The binder covered a largely helical surface of a DUF1488 domain-containing protein from Gammaproteobacteria, where aromatic and aliphatic side chains lay among acidic and small polar ones. The binder was an antibody Fv. All structures and outcomes described here were predicted by computation, and none was measured in the laboratory.

Target sequence: MEFEDAASWDDKFSGVKFAAKAAGKRYIFAVSRSALIDFFQTADTKEQAFLNFEENRSRFERLATRRVVEEKLPHDDGPIVITYLICIEYQL

Starting design: VH: EVQLVQSGAEVKKPGESLKISCKGSGYTSTIKLIGWVRQMPGKGLEWMGIIDLDESTTKYSPSFQGQVTISADKSITTAYLQWSSLKASDTAMYYCARLDGASHRITVKLWGQGTLVTVSS VL: DIVMTQTPLSSPVTLGQPASISCRSSQSLLNNTGYYTLSWLQQRPGQPPRLLIYEASNRASGVPDRFSGSGAGTDFTLKISRVEAEDVGVYYCMQLSLGQSTFGGGTKVEIK

Numbering is sequential along each chain and follows no antibody scheme. Binder residues are marked heavy or light, and unmarked residues belong to the target. In the starting design, CDR-H1 and CDR-H2 met at Y84 and L85, CDR-H3 lay against F39, Q41 and I88, and CDR-L1 reached Q91.

The first mutant, heavy I50T with light N31V, underperformed the starting design in silico. Heavy I50 in CDR-H2 had rested against L85, while light N31 in CDR-L1 only grazed Q91. The mutant could not be placed reliably on the target. A smaller, more polar threonine may have been a poorer partner for L85, but the two effects were not separated.

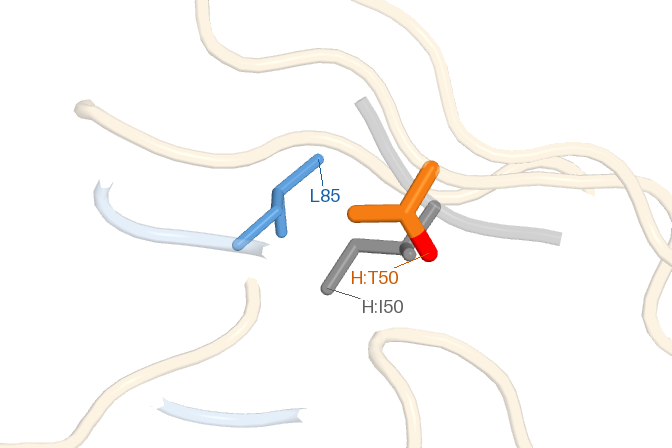
Heavy I50T beside target L85, with the old side chain in gray, the new one in orange and the target in blue. Throughout, dashed lines are the polar contacts of just the one model drawn; only those that persist from model to model count as bonds in the text.

Combining heavy T57F with light L98I was predicted to be harmful. Both original residues had been peripheral, heavy T57 in CDR-H2 brushing T83 and L85, and light L98 in CDR-L3 brushing E89. No dependable complex was obtained, and these faint contacts did not explain the result.

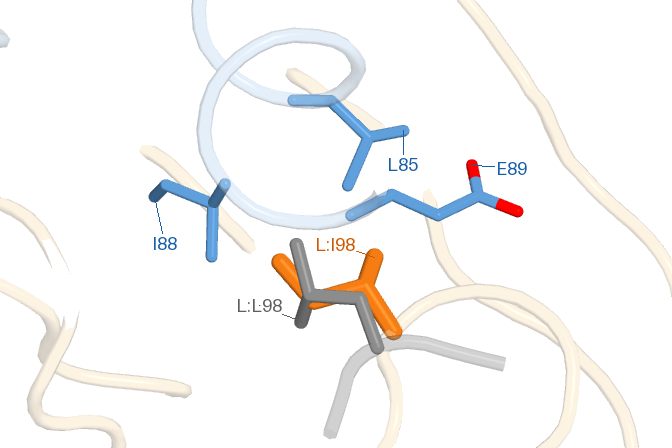
Light L98I with target L85, I88 and E89.

A mutant carrying heavy L33Y and heavy A102V was predicted to bind far worse. Heavy L33 in CDR-H1 had nestled against Y84 and L85, and heavy A102 in CDR-H3 against Q41. Both replacements added bulk, so crowding was plausible at either site, although the new binding geometry was too uncertain to show it.

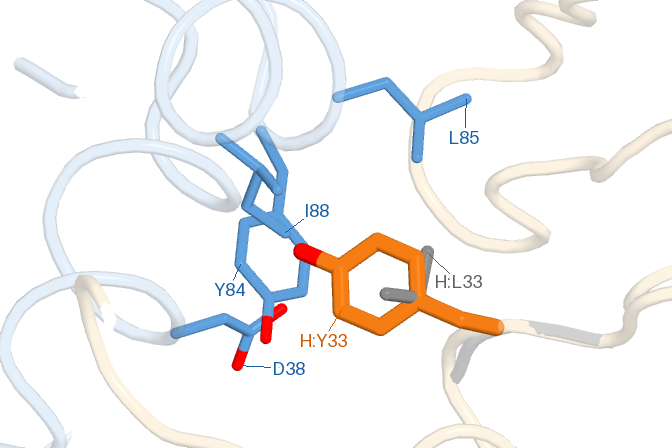
Heavy L33Y, laid onto the earlier design's pose, with target D38, Y84, L85 and I88.

Light N31T alone was predicted to be harmless, with no clear benefit, and was not kept. Threonine made fuller contact with Q91 than asparagine had, but this extra packing apparently mattered little.

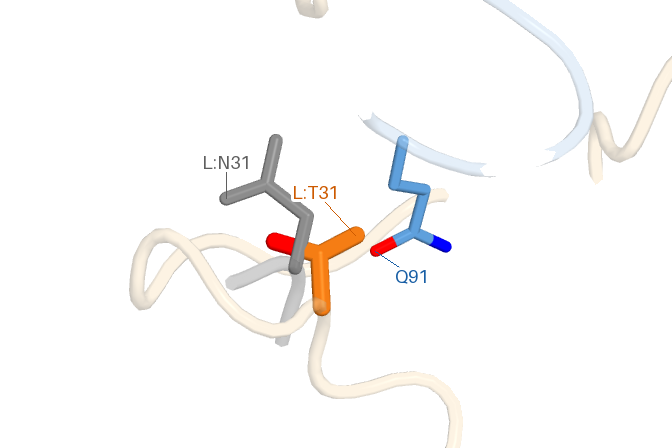
Light N31T next to target Q91.

Heavy E55N with heavy S103P underperformed by a wide margin in silico. Heavy E55 in CDR-H2 had hydrogen-bonded to S32 and the Y84 backbone while touching S34 and T83. Heavy S103 in CDR-H3 had lain against F39, the two backbones sharing a hydrogen bond. Proline lacks an amide hydrogen and restricts the backbone, so it may have distorted the loop, but the double mutant gave no trustworthy structure in which to check this.

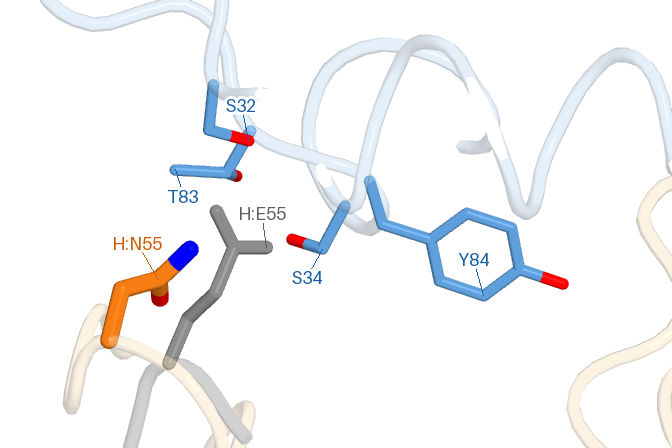
Heavy E55N among target S32, S34, T83 and Y84.

Heavy T57D with heavy S103G greatly outperformed the starting design in silico and became the working design. Where threonine had only brushed T83 and L85, heavy D57 packed against both and hydrogen-bonded to T83. Heavy G103 gave up the F39 contacts and bonded through its backbone to Y84, while heavy K32 in CDR-H1 gained a hydrogen bond to S34 and contact with Y84. Aspartate is a good acceptor for a hydroxyl, and glycine may have let CDR-H3 settle differently, but neither could be credited alone.

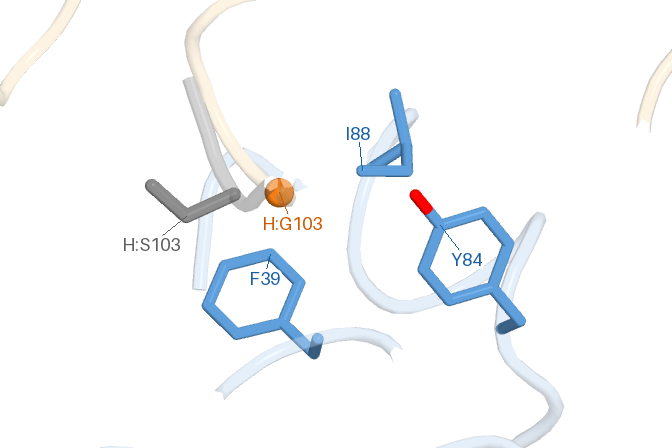
Heavy S103G with target F39, Y84 and I88.

On this background, heavy K32A was predicted to bind worse. The lysine had formed a salt bridge with D38, hydrogen-bonded to S34 and leaned on Y84. Alanine kept no lasting contact, and heavy I106 in CDR-H3 also parted from I88. The site thus appeared to favor a long, positively charged side chain.

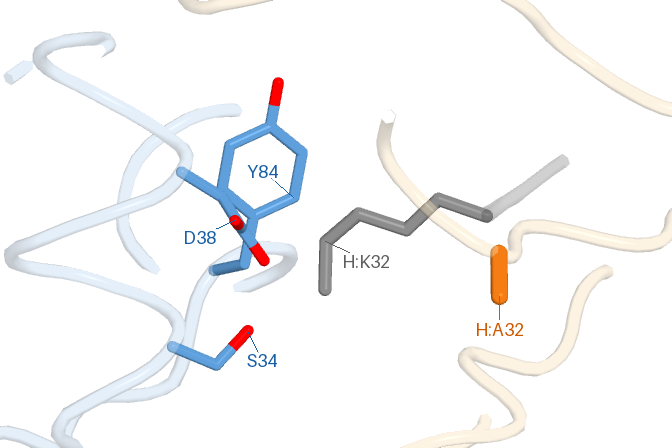
Heavy K32A near target S34, D38 and Y84.

The CDR-H2 substitution heavy D52R was predicted to be harmful. Aspartate had simply touched L85, whereas arginine also reached Y84, hydrogen-bonded to S34 and formed a salt bridge with D38. Heavy D54 gained a bond to S34 too, but heavy K32 lost its hold on S34 and Y84. Despite its added contacts, the arginine may have competed for partners that the lysine already served.

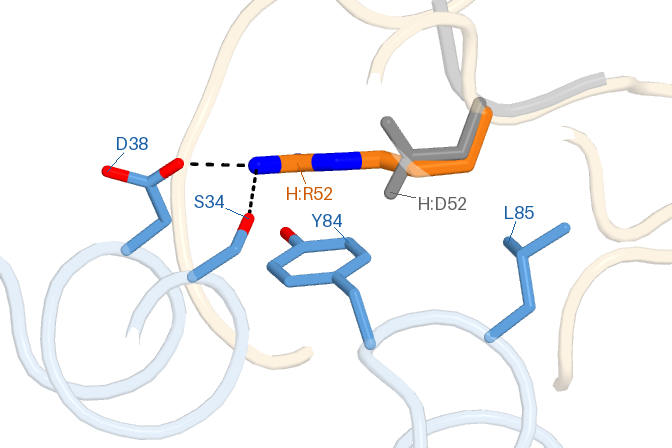
Heavy D52R with target S34, D38, Y84 and L85.

Heavy E55S together with heavy H104L performed about as well as the working design in silico and was not carried forward. Serine lost the glutamate's hydrogen bonds and scarcely reached T83, and heavy K32 disengaged from S34 and Y84. In CDR-H3, leucine packed against F39, I88 and Q91, where histidine had only skimmed the first two. Gains may have offset losses, or neither substitution mattered much.

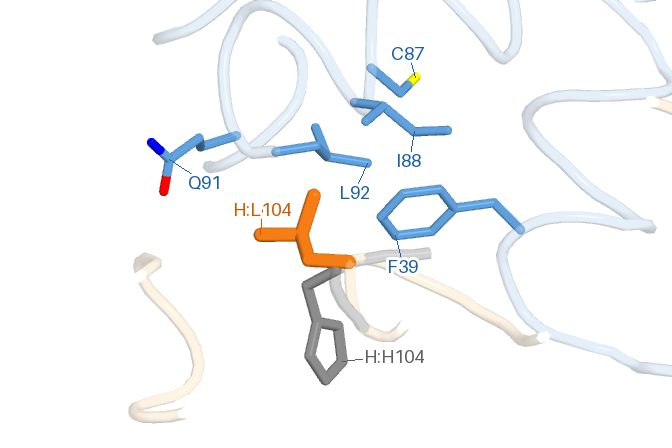
Heavy H104L facing target F39, I88, Q91 and L92.

With heavy D57N and heavy I106V, the Fv was predicted to bind much worse. Asparagine kept the hydrogen bond to T83 but lost the packing against T83 and L85, and the shorter valine only grazed Y84 and I88. Heavy K32 also lost its bond to S34, and heavy D52 its contact with L85. Removing a charge, shortening a hydrophobic side chain, or both could have loosened the fit, conservative as each substitution looked.

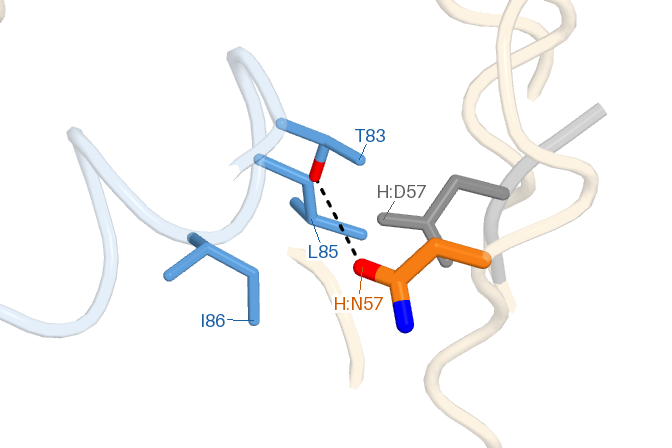
Heavy D57N beside target T83, L85 and I86.

The pairing of heavy K59R and light S97Y was predicted to be helpful, and both entered the working design. In CDR-H2, arginine preserved the lysine's salt bridge with E89 and shifted its packing to L85, though it approached the like-charged R67. In CDR-L3, tyrosine hydrogen-bonded to Q91, where serine had made no stable contact. The longer reach of one or both side chains probably outweighed an accompanying loss of contact between heavy I106 and I88.

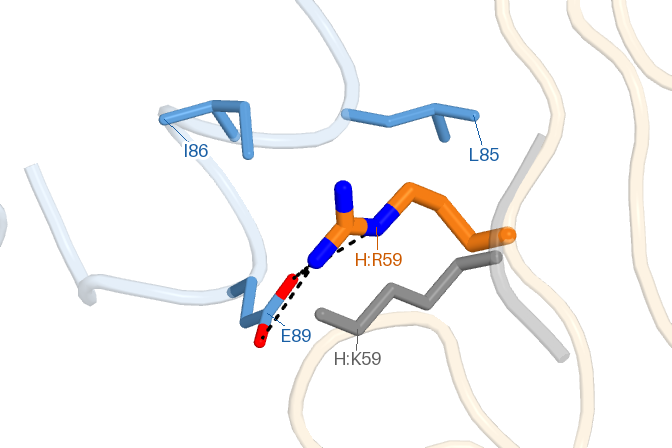
Heavy K59R with target L85, I86 and E89.

Heavy L33V markedly underperformed the working design in silico. Leucine had by now contacted only Y84, whereas valine touched Y84 and L85, and heavy I106 returned to I88. However, heavy G103 lost its hydrogen bond to Y84, light N32 its bond to the L92 backbone, and light L98 its contact with E89. The shorter, beta-branched side chain may have altered how both chains were seated.

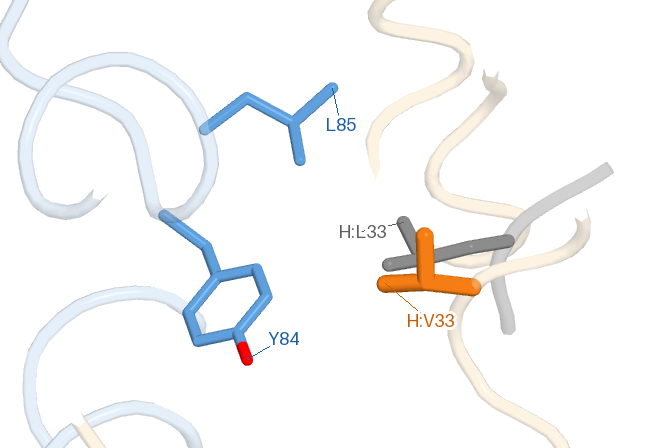
Heavy L33V against target Y84 and L85.

The heavy H104P mutant was predicted to bind better and became the working design. In the preceding model, histidine had contacted F39, I88 and Q91 and hydrogen-bonded to the L92 backbone. Proline retained only F39, while heavy I106 regained I88 and heavy A102 left Q41. These contacts did not readily explain the gain, which may have come from stiffening CDR-H3 in a suitable shape.

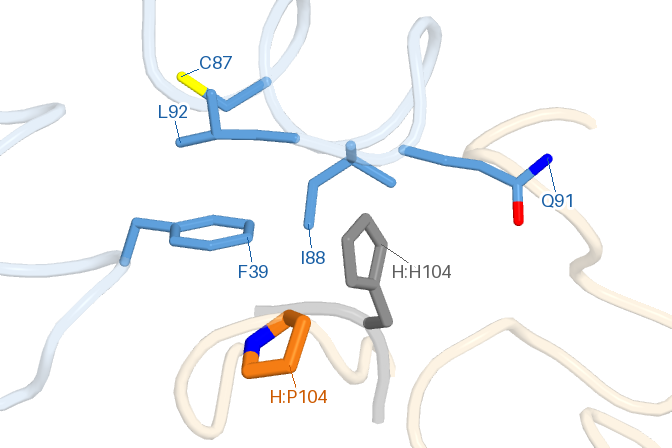
Heavy H104P with target F39, I88, Q91 and L92.

Introducing heavy E55Q and light L98W was predicted to be harmful. Glutamine lay against F13, S32 and T83 without the glutamate's hydrogen bonds, and tryptophan kept the leucine's contact with Q91 but not E89. Heavy K32 withdrew from S34 and Y84 as heavy D52 and heavy D54 bonded to S34, the latter also escaping the like charge of D38. Either the bulky tryptophan or the rearrangement around CDR-H2 could have been responsible.

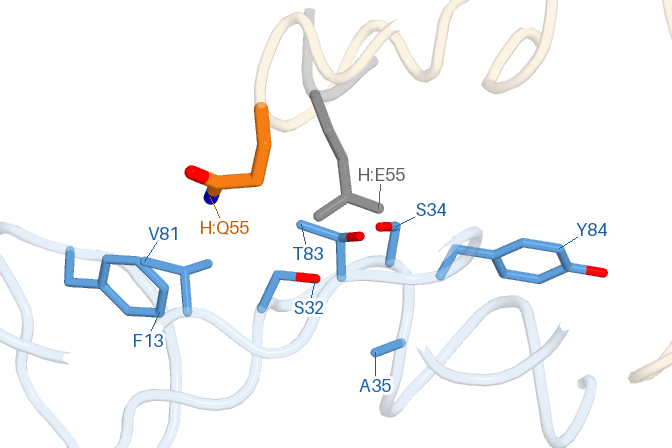
Heavy E55Q among target F13, S32, S34, T83 and Y84.

Heavy E55I was predicted to bind about as well as the working design and was not adopted. Isoleucine traded the glutamate's hydrogen bonds for packing against F13, keeping contact with T83. Heavy K32 lost its D38 salt bridge and its S34 and Y84 contacts, while heavy D52 bonded to S34, heavy D54 packed against it, and the heavy G101 backbone bonded to Q41. These new contacts apparently compensated, suggesting that the glutamate was replaceable.

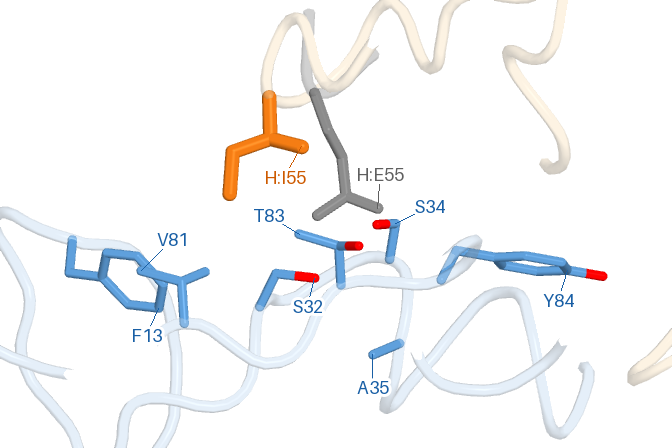
Heavy E55I among target F13, S32, S34, T83 and Y84.

The best design overall carried heavy T57D, heavy K59R, heavy S103G, heavy H104P and light S97Y. It far outperformed the starting design in silico, and its interface was modelled with confidence.

Final design: VH: EVQLVQSGAEVKKPGESLKISCKGSGYTSTIKLIGWVRQMPGKGLEWMGIIDLDESDTRYSPSFQGQVTISADKSITTAYLQWSSLKASDTAMYYCARLDGAGPRITVKLWGQGTLVTVSS VL: DIVMTQTPLSSPVTLGQPASISCRSSQSLLNNTGYYTLSWLQQRPGQPPRLLIYEASNRASGVPDRFSGSGAGTDFTLKISRVEAEDVGVYYCMQLYLGQSTFGGGTKVEIK

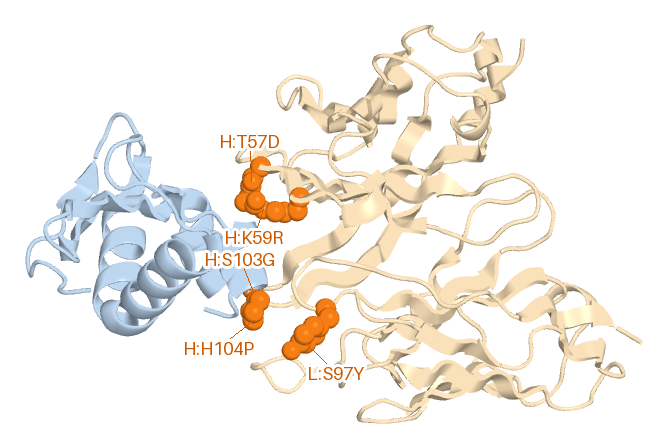
The whole final complex, with the target in pale blue, the binder in pale orange and side chains that differ from the start as orange spheres.

Taken together, the predictions favored covering Y84, L85 and I88 with aliphatic side chains of matched size: heavy L33, heavy I50 and heavy I106, of which only the first was tested alone. Around them, they favored heavy K32 reaching D38 and S34, and heavy P104 against F39. Heavy D57, bonded to T83, and flexible heavy G103, bonded to Y84, were supported as a pair. So were the long side chains of heavy R59 and light Y97, although in the final model the arginine lay on L85 and I86, and neither its E89 salt bridge nor the tyrosine's Q91 bond persisted. Light N32 and light L98 held the edge formed by E89, Q91 and L92, while heavy position 55 and light position 31 tolerated some variation.

The predictions disfavored alanine at heavy 32, arginine at heavy 52 and especially valine at heavy 33. Double mutants cast less certain doubt on tyrosine at heavy 33, threonine at heavy 50, phenylalanine or asparagine at heavy 57, proline at heavy 103, valine at heavy 102 or 106, and replacing the leucine at light 98. Added contacts at the substituted position were a poor guide by themselves, and were best weighed against what the rest of the interface gave up.